The target is an excisionase family DNA binding protein from Haloactinospora alba, possibly a single domain of it: MSIPHSWPAPLLRPGDVAEVFGVTTSTVNVWVREGRLSPVVVTPGGHRRFLPDDVHTLLAAIHHQDGGGQA

The starting binder is a nanobody (VHH) of 115 residues: QVQLQESGGGLVQPGGSLRLSCAASGSIFSRSAMGWYRQPPGKQREWVATIIRTGYAFYADSVKGRFAISRDNAKNTVYLQMNDLKPEDTAVYYCNANRLGRHSWGQGTQVTVSS

Predicted structure:
């Protein structure tokens, strides 16, 4: 299996992250400020980028919290 | 007006495969993260998978590596390919659209995994 020429998976923009959770980019900015999510890189234009795995970790935690009632 | 319509559920043996489809209205599809949830008998609805407009997909740990979500933006359709099915995958599967916290749901399609 060959390795892609680009970054192993496309990084997520703040808008992509917002779409995953059904929130605004302002909410994503709050999560970054609070340390719940950290950008892996900031582009030359100052735009944040996120690893899909970090987003998955947060998404899994939120879904566990929402449906986390144990018998 | 029906906004989300699931199909493809059925009865399958353990280790088998099914492909679910969800037809969505264009306005919902183009503006939403699309996903699948399921409700096992006697349990709460649980998240299965999410796919955003760019094609990035996210999975619950219980299905990761066995299920694959995909979308066809030209047909406003989302799919869930379910492989290596187990009895614990038995549930009603719901298509979901999430736009800014506003969820739209399909009617559900039954998947039963049994000998």
């Amino acid at each position: 299996m060959s390795i892609p020429h680009s970054w192993p998976a496309p990084l997520l923009r703040p808008g992509d992250v917002a779409e995953v959770f059904g929130v605004t980019t302002s909410t994503v900015n709050v999560w970054v400020r609070e340390g719940r999510l950290s950008p892996v890189v900031v582009t030359p234009g100052g735009h944040r980028r996120f690893l899909p795995d970090d987003v998955h970790t947060l998404l899994a935690a939120i879904h566990h919290q929402d449906g986390g009632g144990q018998a | 007006q029906v906004q989300l319509q699931e199909s493809g559920g059925g009865l399958v043996q353990p280790g088998g495969s099914l492909r679910l489809s969800c037809a969505a209205s264009g306005s919902i599809f183009s503006r939403s993260a699309m996903g699948w949830y399921r409700q096992p008998p006697g349990k709460q609805r649980e998240w299965v998978a999410t796919i955003i407009r760019t094609g990035y997909a996210f999975y619950a740990d219980s299905v990761k590596g066995r299920f694959a979500i995909s979308r066809d933006n030209a047909k406003n359709t989302v799919y869930l390919q379910m492989n290596d099915l187990k009895p614990e995958d038995t549930a009603v599967y719901y298509c979901n659209a999430n736009r800014l916290g506003r969820h739209s749901w399909g009617q559900g399609t039954q998947v039963t995994v049994s000998s």

The site combines helical and loop residues of the target. A largely nonpolar surface formed by Pro10, Leu12, Val20, Pro52, Val55 and Leu59 is accompanied by acidic Asp16 and Glu19 on one helix and by His56 and His63 on another. In the starting binder, CDR2 supplies most of the contacts, through Ile52, Arg53, Tyr56, Phe58 and Tyr59. Ala33 of CDR1 lies against target Glu19, framework residues Tyr37 and Trp47 meet target His63, and Gly101 of CDR3 shares a backbone hydrogen bond with target Gly22.

Residues are numbered sequentially along each chain, without an antibody numbering scheme. Every replacement is made in the binder, on the best design so far, called the running best. All structures and outcomes are computed predictions, and none has been tested experimentally.

The Ala33 to Gly variant shows no real gain or loss in predicted binding. Without its methyl group, this CDR1 position only grazes target Glu19, while binder Asn98 gains a hydrogen bond to the backbone of target Phe21. The methyl may contribute little, or the two changes may offset each other. The starting design remains the running best.

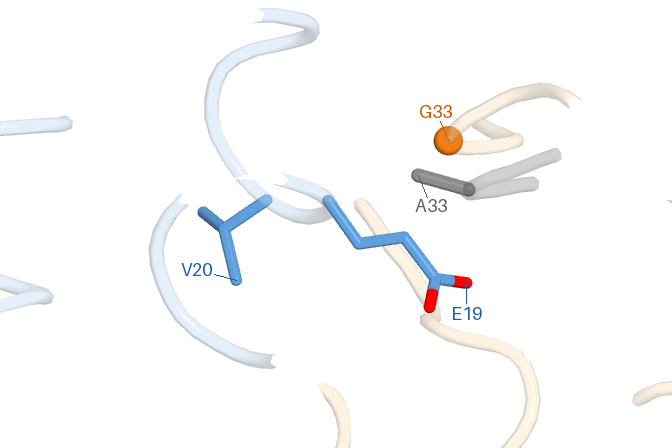
Ala33 to Gly beside target Glu19 and Val20, with the old side chain in gray, the new residue in orange and target residues in blue. Throughout, dashed lines are the polar contacts of just the one model drawn; the discussion ignores those that don't recur across predictions.

In models of the complex, the Phe58 to Ile variant binds less favorably than the running best. Isoleucine at this CDR2 position keeps contact with target Val55, His56 and Leu59 but no longer reaches Leu12 or Val20. Binder Tyr56 also picks up target Val20 while losing its packing and hydrogen bond with Pro10. The aromatic ring appears to span the nonpolar surface better than a shorter, branched side chain, and Phe58 is retained.

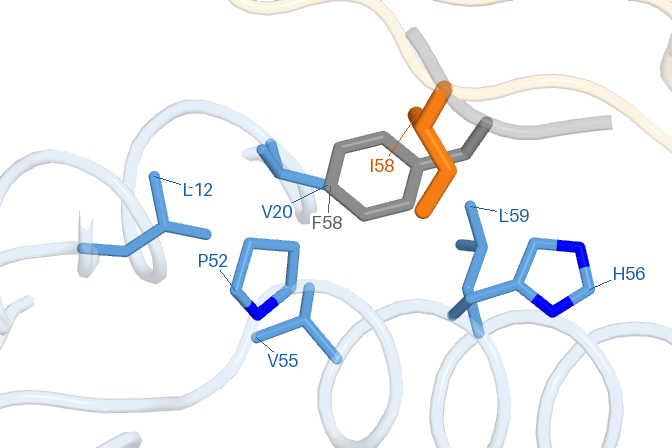
Phe58 to Ile among target Leu12, Val20, Pro52, Val55, His56 and Leu59.

The joint effect of Ala33 to Trp, Ile52 to Asp and Tyr59 to Trp is to reduce predicted binding sharply. The variant cannot be placed reliably on the target, so its contacts are unknown. A carboxylate at binder position 52 could be repelled by target Asp16 and Glu19, and tryptophan at position 33 could crowd the same helix. Binder Tyr59 had bonded to target His56 through its backbone, which makes the effect of its replacement harder to anticipate. None of the three is kept.

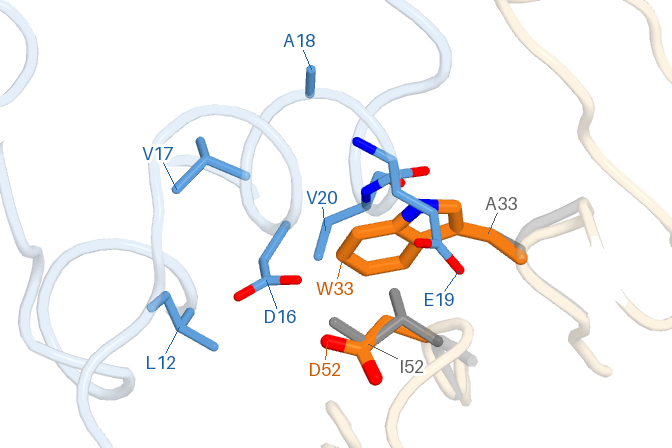
Ala33 to Trp and Ile52 to Asp, overlaid on the earlier design's pose, with target Leu12 and Asp16 through Val20.

The Thr50 to Ser variant is predicted to bind the target worse and is dropped. Either residue at this CDR2 position makes only marginal contact with target Val20, so the contacts do not explain the loss.

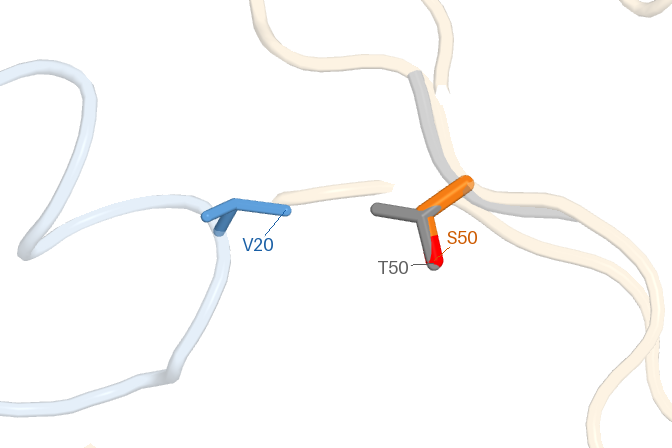
Thr50 to Ser next to target Val20.

When modelled with the target, the variant combining Ser32 to Arg, Ile52 to Arg and Thr54 to Lys binds far less favorably than the running best. No dependable binding geometry emerges, and the variant is discarded. Beforehand, binder Ser32 skims target Glu19, and binder Thr54 skims target Arg13 and Asp16. Positive charges might seem suited to the acidic residues here, but binder Ile52 also rests on nonpolar target Val20, where a long, charged side chain may fit poorly.

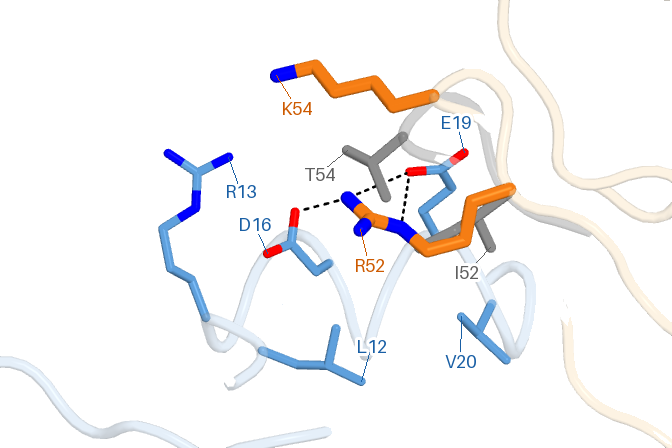
Ile52 to Arg and Thr54 to Lys with target Leu12, Arg13, Asp16, Glu19 and Val20.

What Tyr56 to Phe does is improve predicted binding. The CDR2 tyrosine hydrogen bonds to the backbone of target Pro10 and Leu11 and lies against Pro10, Leu12 and Pro52. Phenylalanine gives up the hydrogen bonds, keeps the packing and extends it to target Leu11. A hydroxyl must shed water to enter an interface, and on this nonpolar patch its bonds may not repay that cost. This variant becomes the running best.

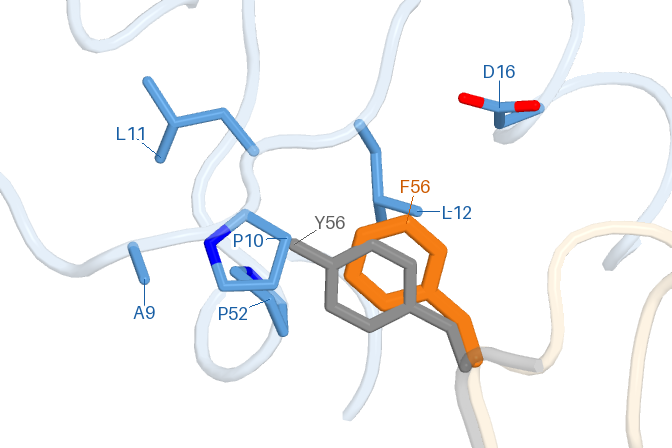
Tyr56 to Phe with target Ala9, Pro10, Leu11, Leu12, Asp16 and Pro52.

The Asn98 to Leu variant is predicted to bind the target better and is kept. Asparagine at this CDR3 position hardly reaches target Phe21 and Gly22, whereas leucine settles against both. The two side chains are of broadly similar size, so the gain plausibly comes from presenting hydrocarbon instead of a polar amide where the target helix ends. The running best now carries Phe56 and Leu98.

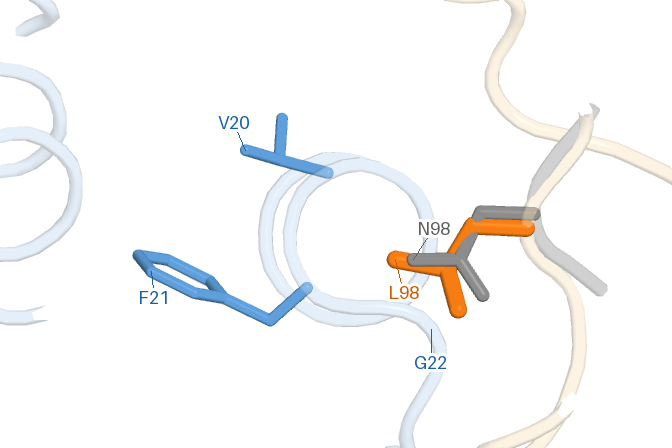
Asn98 to Leu beside target Val20, Phe21 and Gly22.

In the computed complex, the variant with Ile52 to Thr, Arg53 to Tyr and Phe58 to Tyr binds much less favorably than the running best. Its position on the target is uncertain. The replacements remove the charge that pairs with target Glu19 and add hydroxyls at two positions that contact target Val20. Greater polarity over that nonpolar surface is a possible cause, although the individual effects cannot be separated. The running best is unchanged.

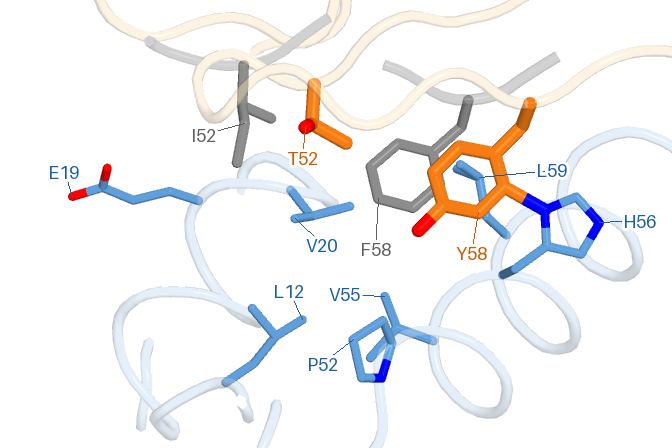
Phe58 to Tyr and Ile52 to Thr with target Leu12, Glu19, Val20, Pro52, Val55, His56 and Leu59.

Taken together, Thr54 to His, Leu100 to Thr and His103 to Met reduce predicted binding. Binder His54 gains hydrogen bonds to target Arg13 and Asp16. In CDR3, position 100 exchanges a backbone hydrogen bond with target Gly22 for contact with target Val23, and position 103 has no consistent partner before or after. The lost backbone bond may outweigh the new polar contacts, but no replacement is isolated here, and all three are set aside.

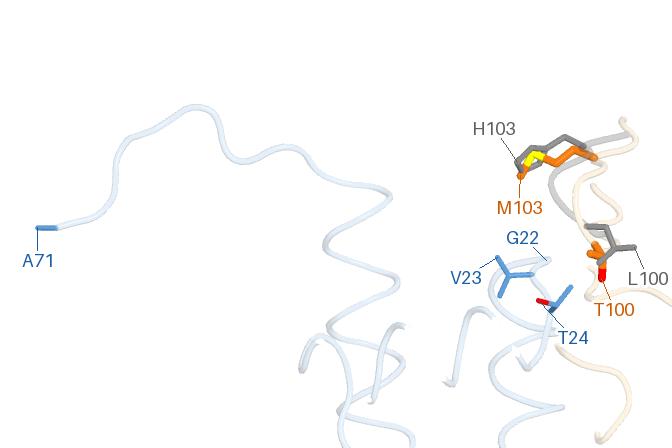
Leu100 to Thr and His103 to Met with target Gly22, Val23, Thr24 and Ala71.

The variant carrying Ile52 to Phe, Arg53 to Lys and Phe56 to Leu is expected to bind far worse and is dropped. With no trustworthy arrangement of the complex, only the former contacts offer clues. The replacements put more bulk against target Asp16, Glu19 and Val20, alter the group that forms the salt bridge to Glu19, and take an aromatic ring away from the patch around Pro10. Any of these could contribute.

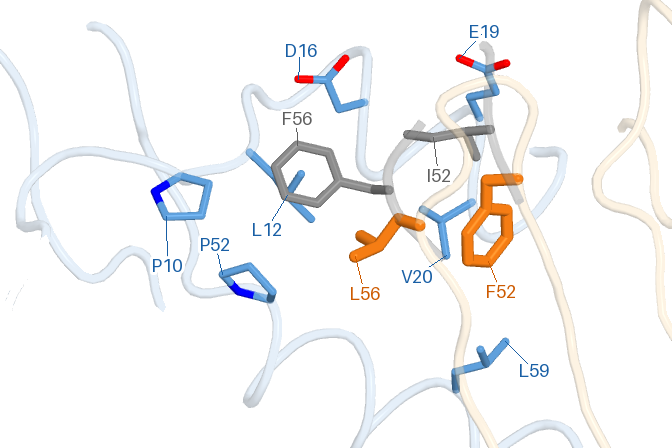
Ile52 to Phe and Phe56 to Leu with target Pro10, Leu12, Asp16, Glu19, Val20, Pro52 and Leu59.

In models of the complex, the Ala33 to His variant binds far less favorably than the running best. Alanine now sits against both target Glu19 and Val20, while the histidine variant has no well-defined placement. Since glycine was tolerated earlier, the likely difficulty is a lack of room for a ring between CDR1 and the target helix. Histidine is not adopted.

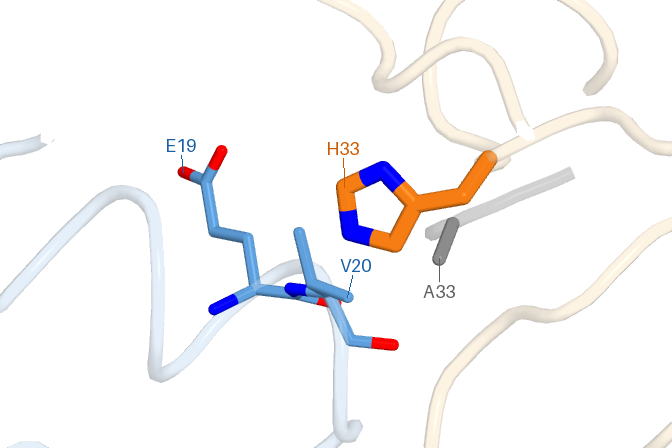
Ala33 to His beside target Glu19 and Val20.

The effect of Ile52 to Trp is a large drop in predicted binding. Isoleucine fits against target Asp16, Glu19 and Val20, which lie along one face of a helix, and with tryptophan the binder cannot be positioned with confidence. The indole is probably too large for this space, so Ile52 stays.

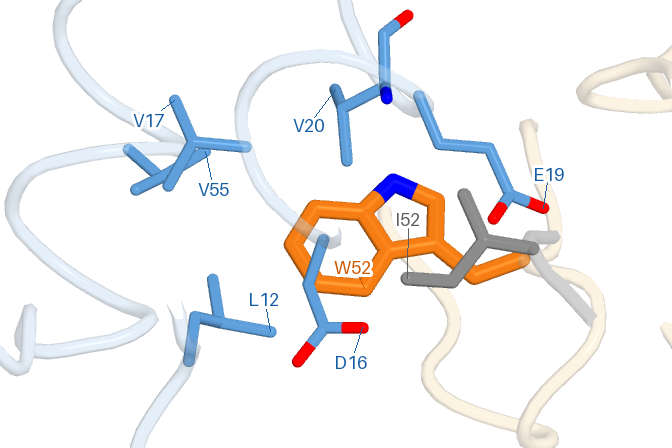
Ile52 to Trp, overlaid on the earlier design's pose, with target Leu12, Asp16, Val17, Glu19, Val20 and Val55.

The Ala33 to Leu variant is predicted to bind much worse and is rejected. As with histidine, no reliable complex forms in the prediction. That both a polar ring and an aliphatic side chain fare badly suggests that size is the main constraint next to target Glu19 and Val20.

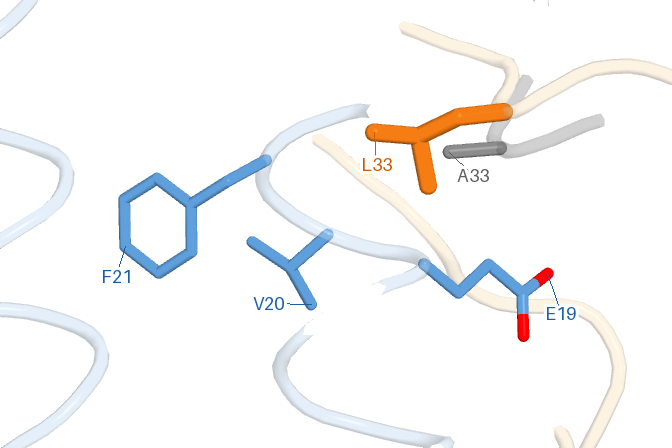
Ala33 to Leu with target Glu19, Val20 and Phe21.

When modelled with the target, the Arg53 to Glu variant binds about as favorably as the running best. The salt bridge to target Glu19 gives way to a close approach of like charges, yet the hydrogen bond from the binder backbone to Glu19 persists. Binder His103 also gains contact with target Gln70, which may compensate in part. The salt bridge thus seems less important than its appearance suggests, perhaps because water screens the charges. Arg53 remains in the running best.

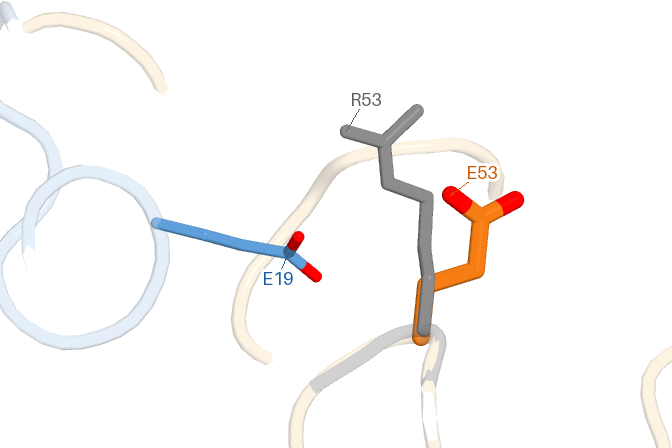
Arg53 to Glu next to target Glu19.

What Ile52 to Leu does is weaken predicted binding greatly. Leucine touches the same target residues, Asp16, Glu19 and Val20, so the contacts alone do not account for the result. The two side chains are isomers that differ in where they branch, which suggests that this position depends on exact shape as well as size and hydrophobicity. Isoleucine is retained.

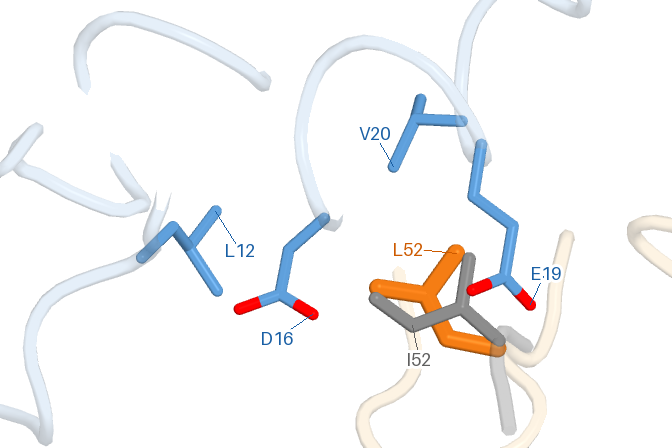
Ile52 to Leu among target Leu12, Asp16, Glu19 and Val20.

The Ser32 to Arg variant brings neither gain nor loss in computed binding and is not carried forward. Like serine, arginine at this CDR1 position only brushes target Glu19 and forms no salt bridge, while binder Ala33 loses its contact with that glutamate. This tolerance suggests that the earlier combination containing Arg32 suffered mainly from its other replacements.

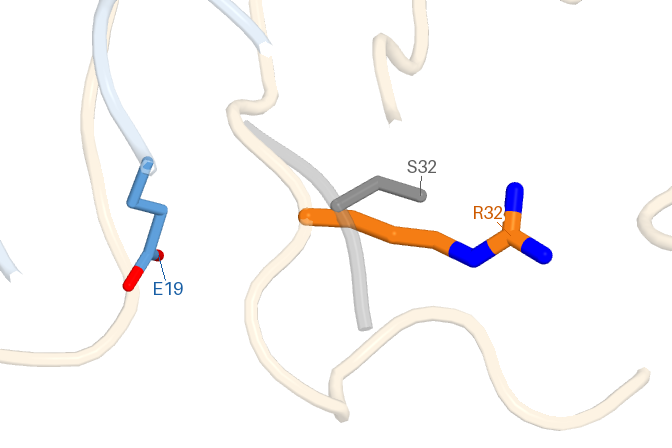
Ser32 to Arg near target Glu19.

In the computed complex, the variant with Ala33 to Ser, Thr54 to Arg and Ala57 to Val binds more favorably than the running best. Where threonine made only glancing contact, binder Arg54 lies along target Arg13 and Asp16 and forms a salt bridge with Asp16, despite the nearby positive charge of Arg13. Binder Ser33, still small, keeps contact with target Glu19 but not Val20, and position 57 has no persistent target contact in either form. The new salt bridge is a plausible source of the gain, though this variant cannot apportion the credit. All three replacements enter the running best.

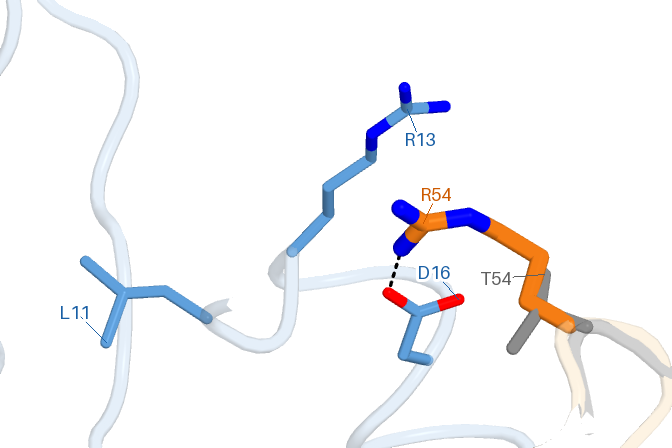
Thr54 to Arg with target Leu11, Arg13 and Asp16.

The effect of Arg54 to Gly is to reduce predicted binding. Glycine loses the salt bridge to target Asp16 and the packing along Arg13 and Asp16, leaving no stable contact. This supports a contribution from the arginine side chain, although glycine may also make CDR2 more flexible. Arg54 is kept.

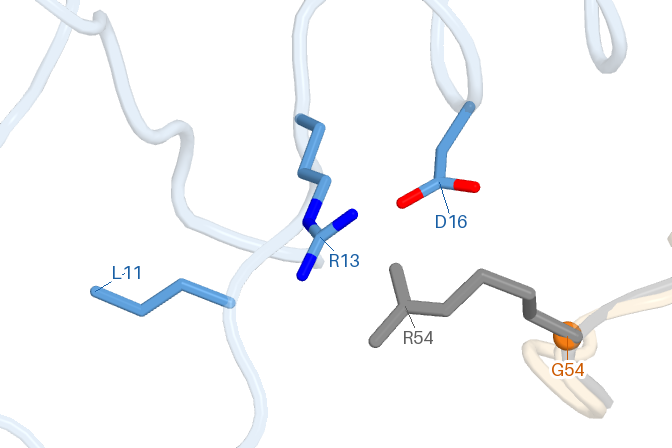
Arg54 to Gly with target Leu11, Arg13 and Asp16.

The best design overall carries Ala33 to Ser, Thr54 to Arg, Tyr56 to Phe, Ala57 to Val and Asn98 to Leu. It is predicted to bind far better than the starting design, and its interface is modelled with confidence.

Its sequence is: QVQLQESGGGLVQPGGSLRLSCAASGSIFSRSSMGWYRQPPGKQREWVATIIRRGFVFYADSVKGRFAISRDNAKNTVYLQMNDLKPEDTAVYYCNALRLGRHSWGQGTQVTVSS

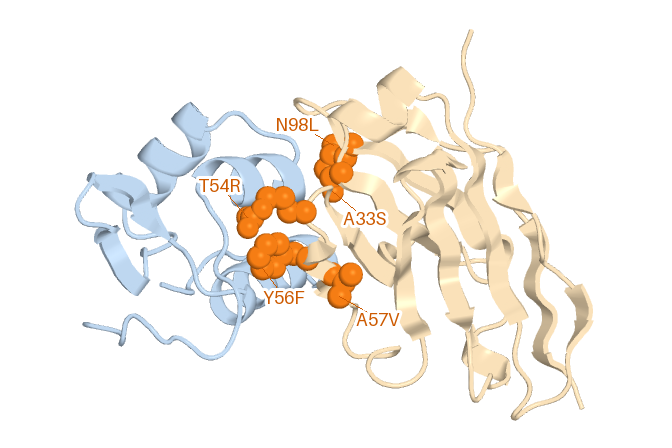
The whole final complex, with the target in pale blue, the binder in pale orange and the side chains that differ from the start as orange spheres.

The predictions favor a binder whose CDR2 covers the target's nonpolar surface with closely fitting side chains. Binder position 52 prefers isoleucine against target Asp16, Glu19 and Val20, and every variant that replaces it, even with leucine, fares far worse. Phenylalanine is preferred to tyrosine at binder position 56, over target Pro10, Leu11, Leu12 and Pro52. It is also preferred to isoleucine at binder position 58, where it spans target Val20 and the helix bearing Val55, His56 and Leu59. In CDR3, leucine at position 98 is favored against target Phe21 and Gly22.

Around this core, the models favor a small residue at binder position 33, such as glycine, alanine or serine, and an arginine at position 54 within reach of target Asp16. Binder position 32 accepts arginine and position 53 accepts a charge reversal, neither with any benefit. The best design also retains hydrogen bonds from the binder backbone at position 53 to target Glu19, at 59 to target His56, and at 100 and 101 to target Gly22, along with framework Tyr37 and Trp47 against target His63. The predictions argue against bulk at binder position 33, any of the tested changes at 52, and trimming Thr50 to serine or Arg54 to glycine. They also caution against valuing a hydrogen bond or salt bridge simply because it is present.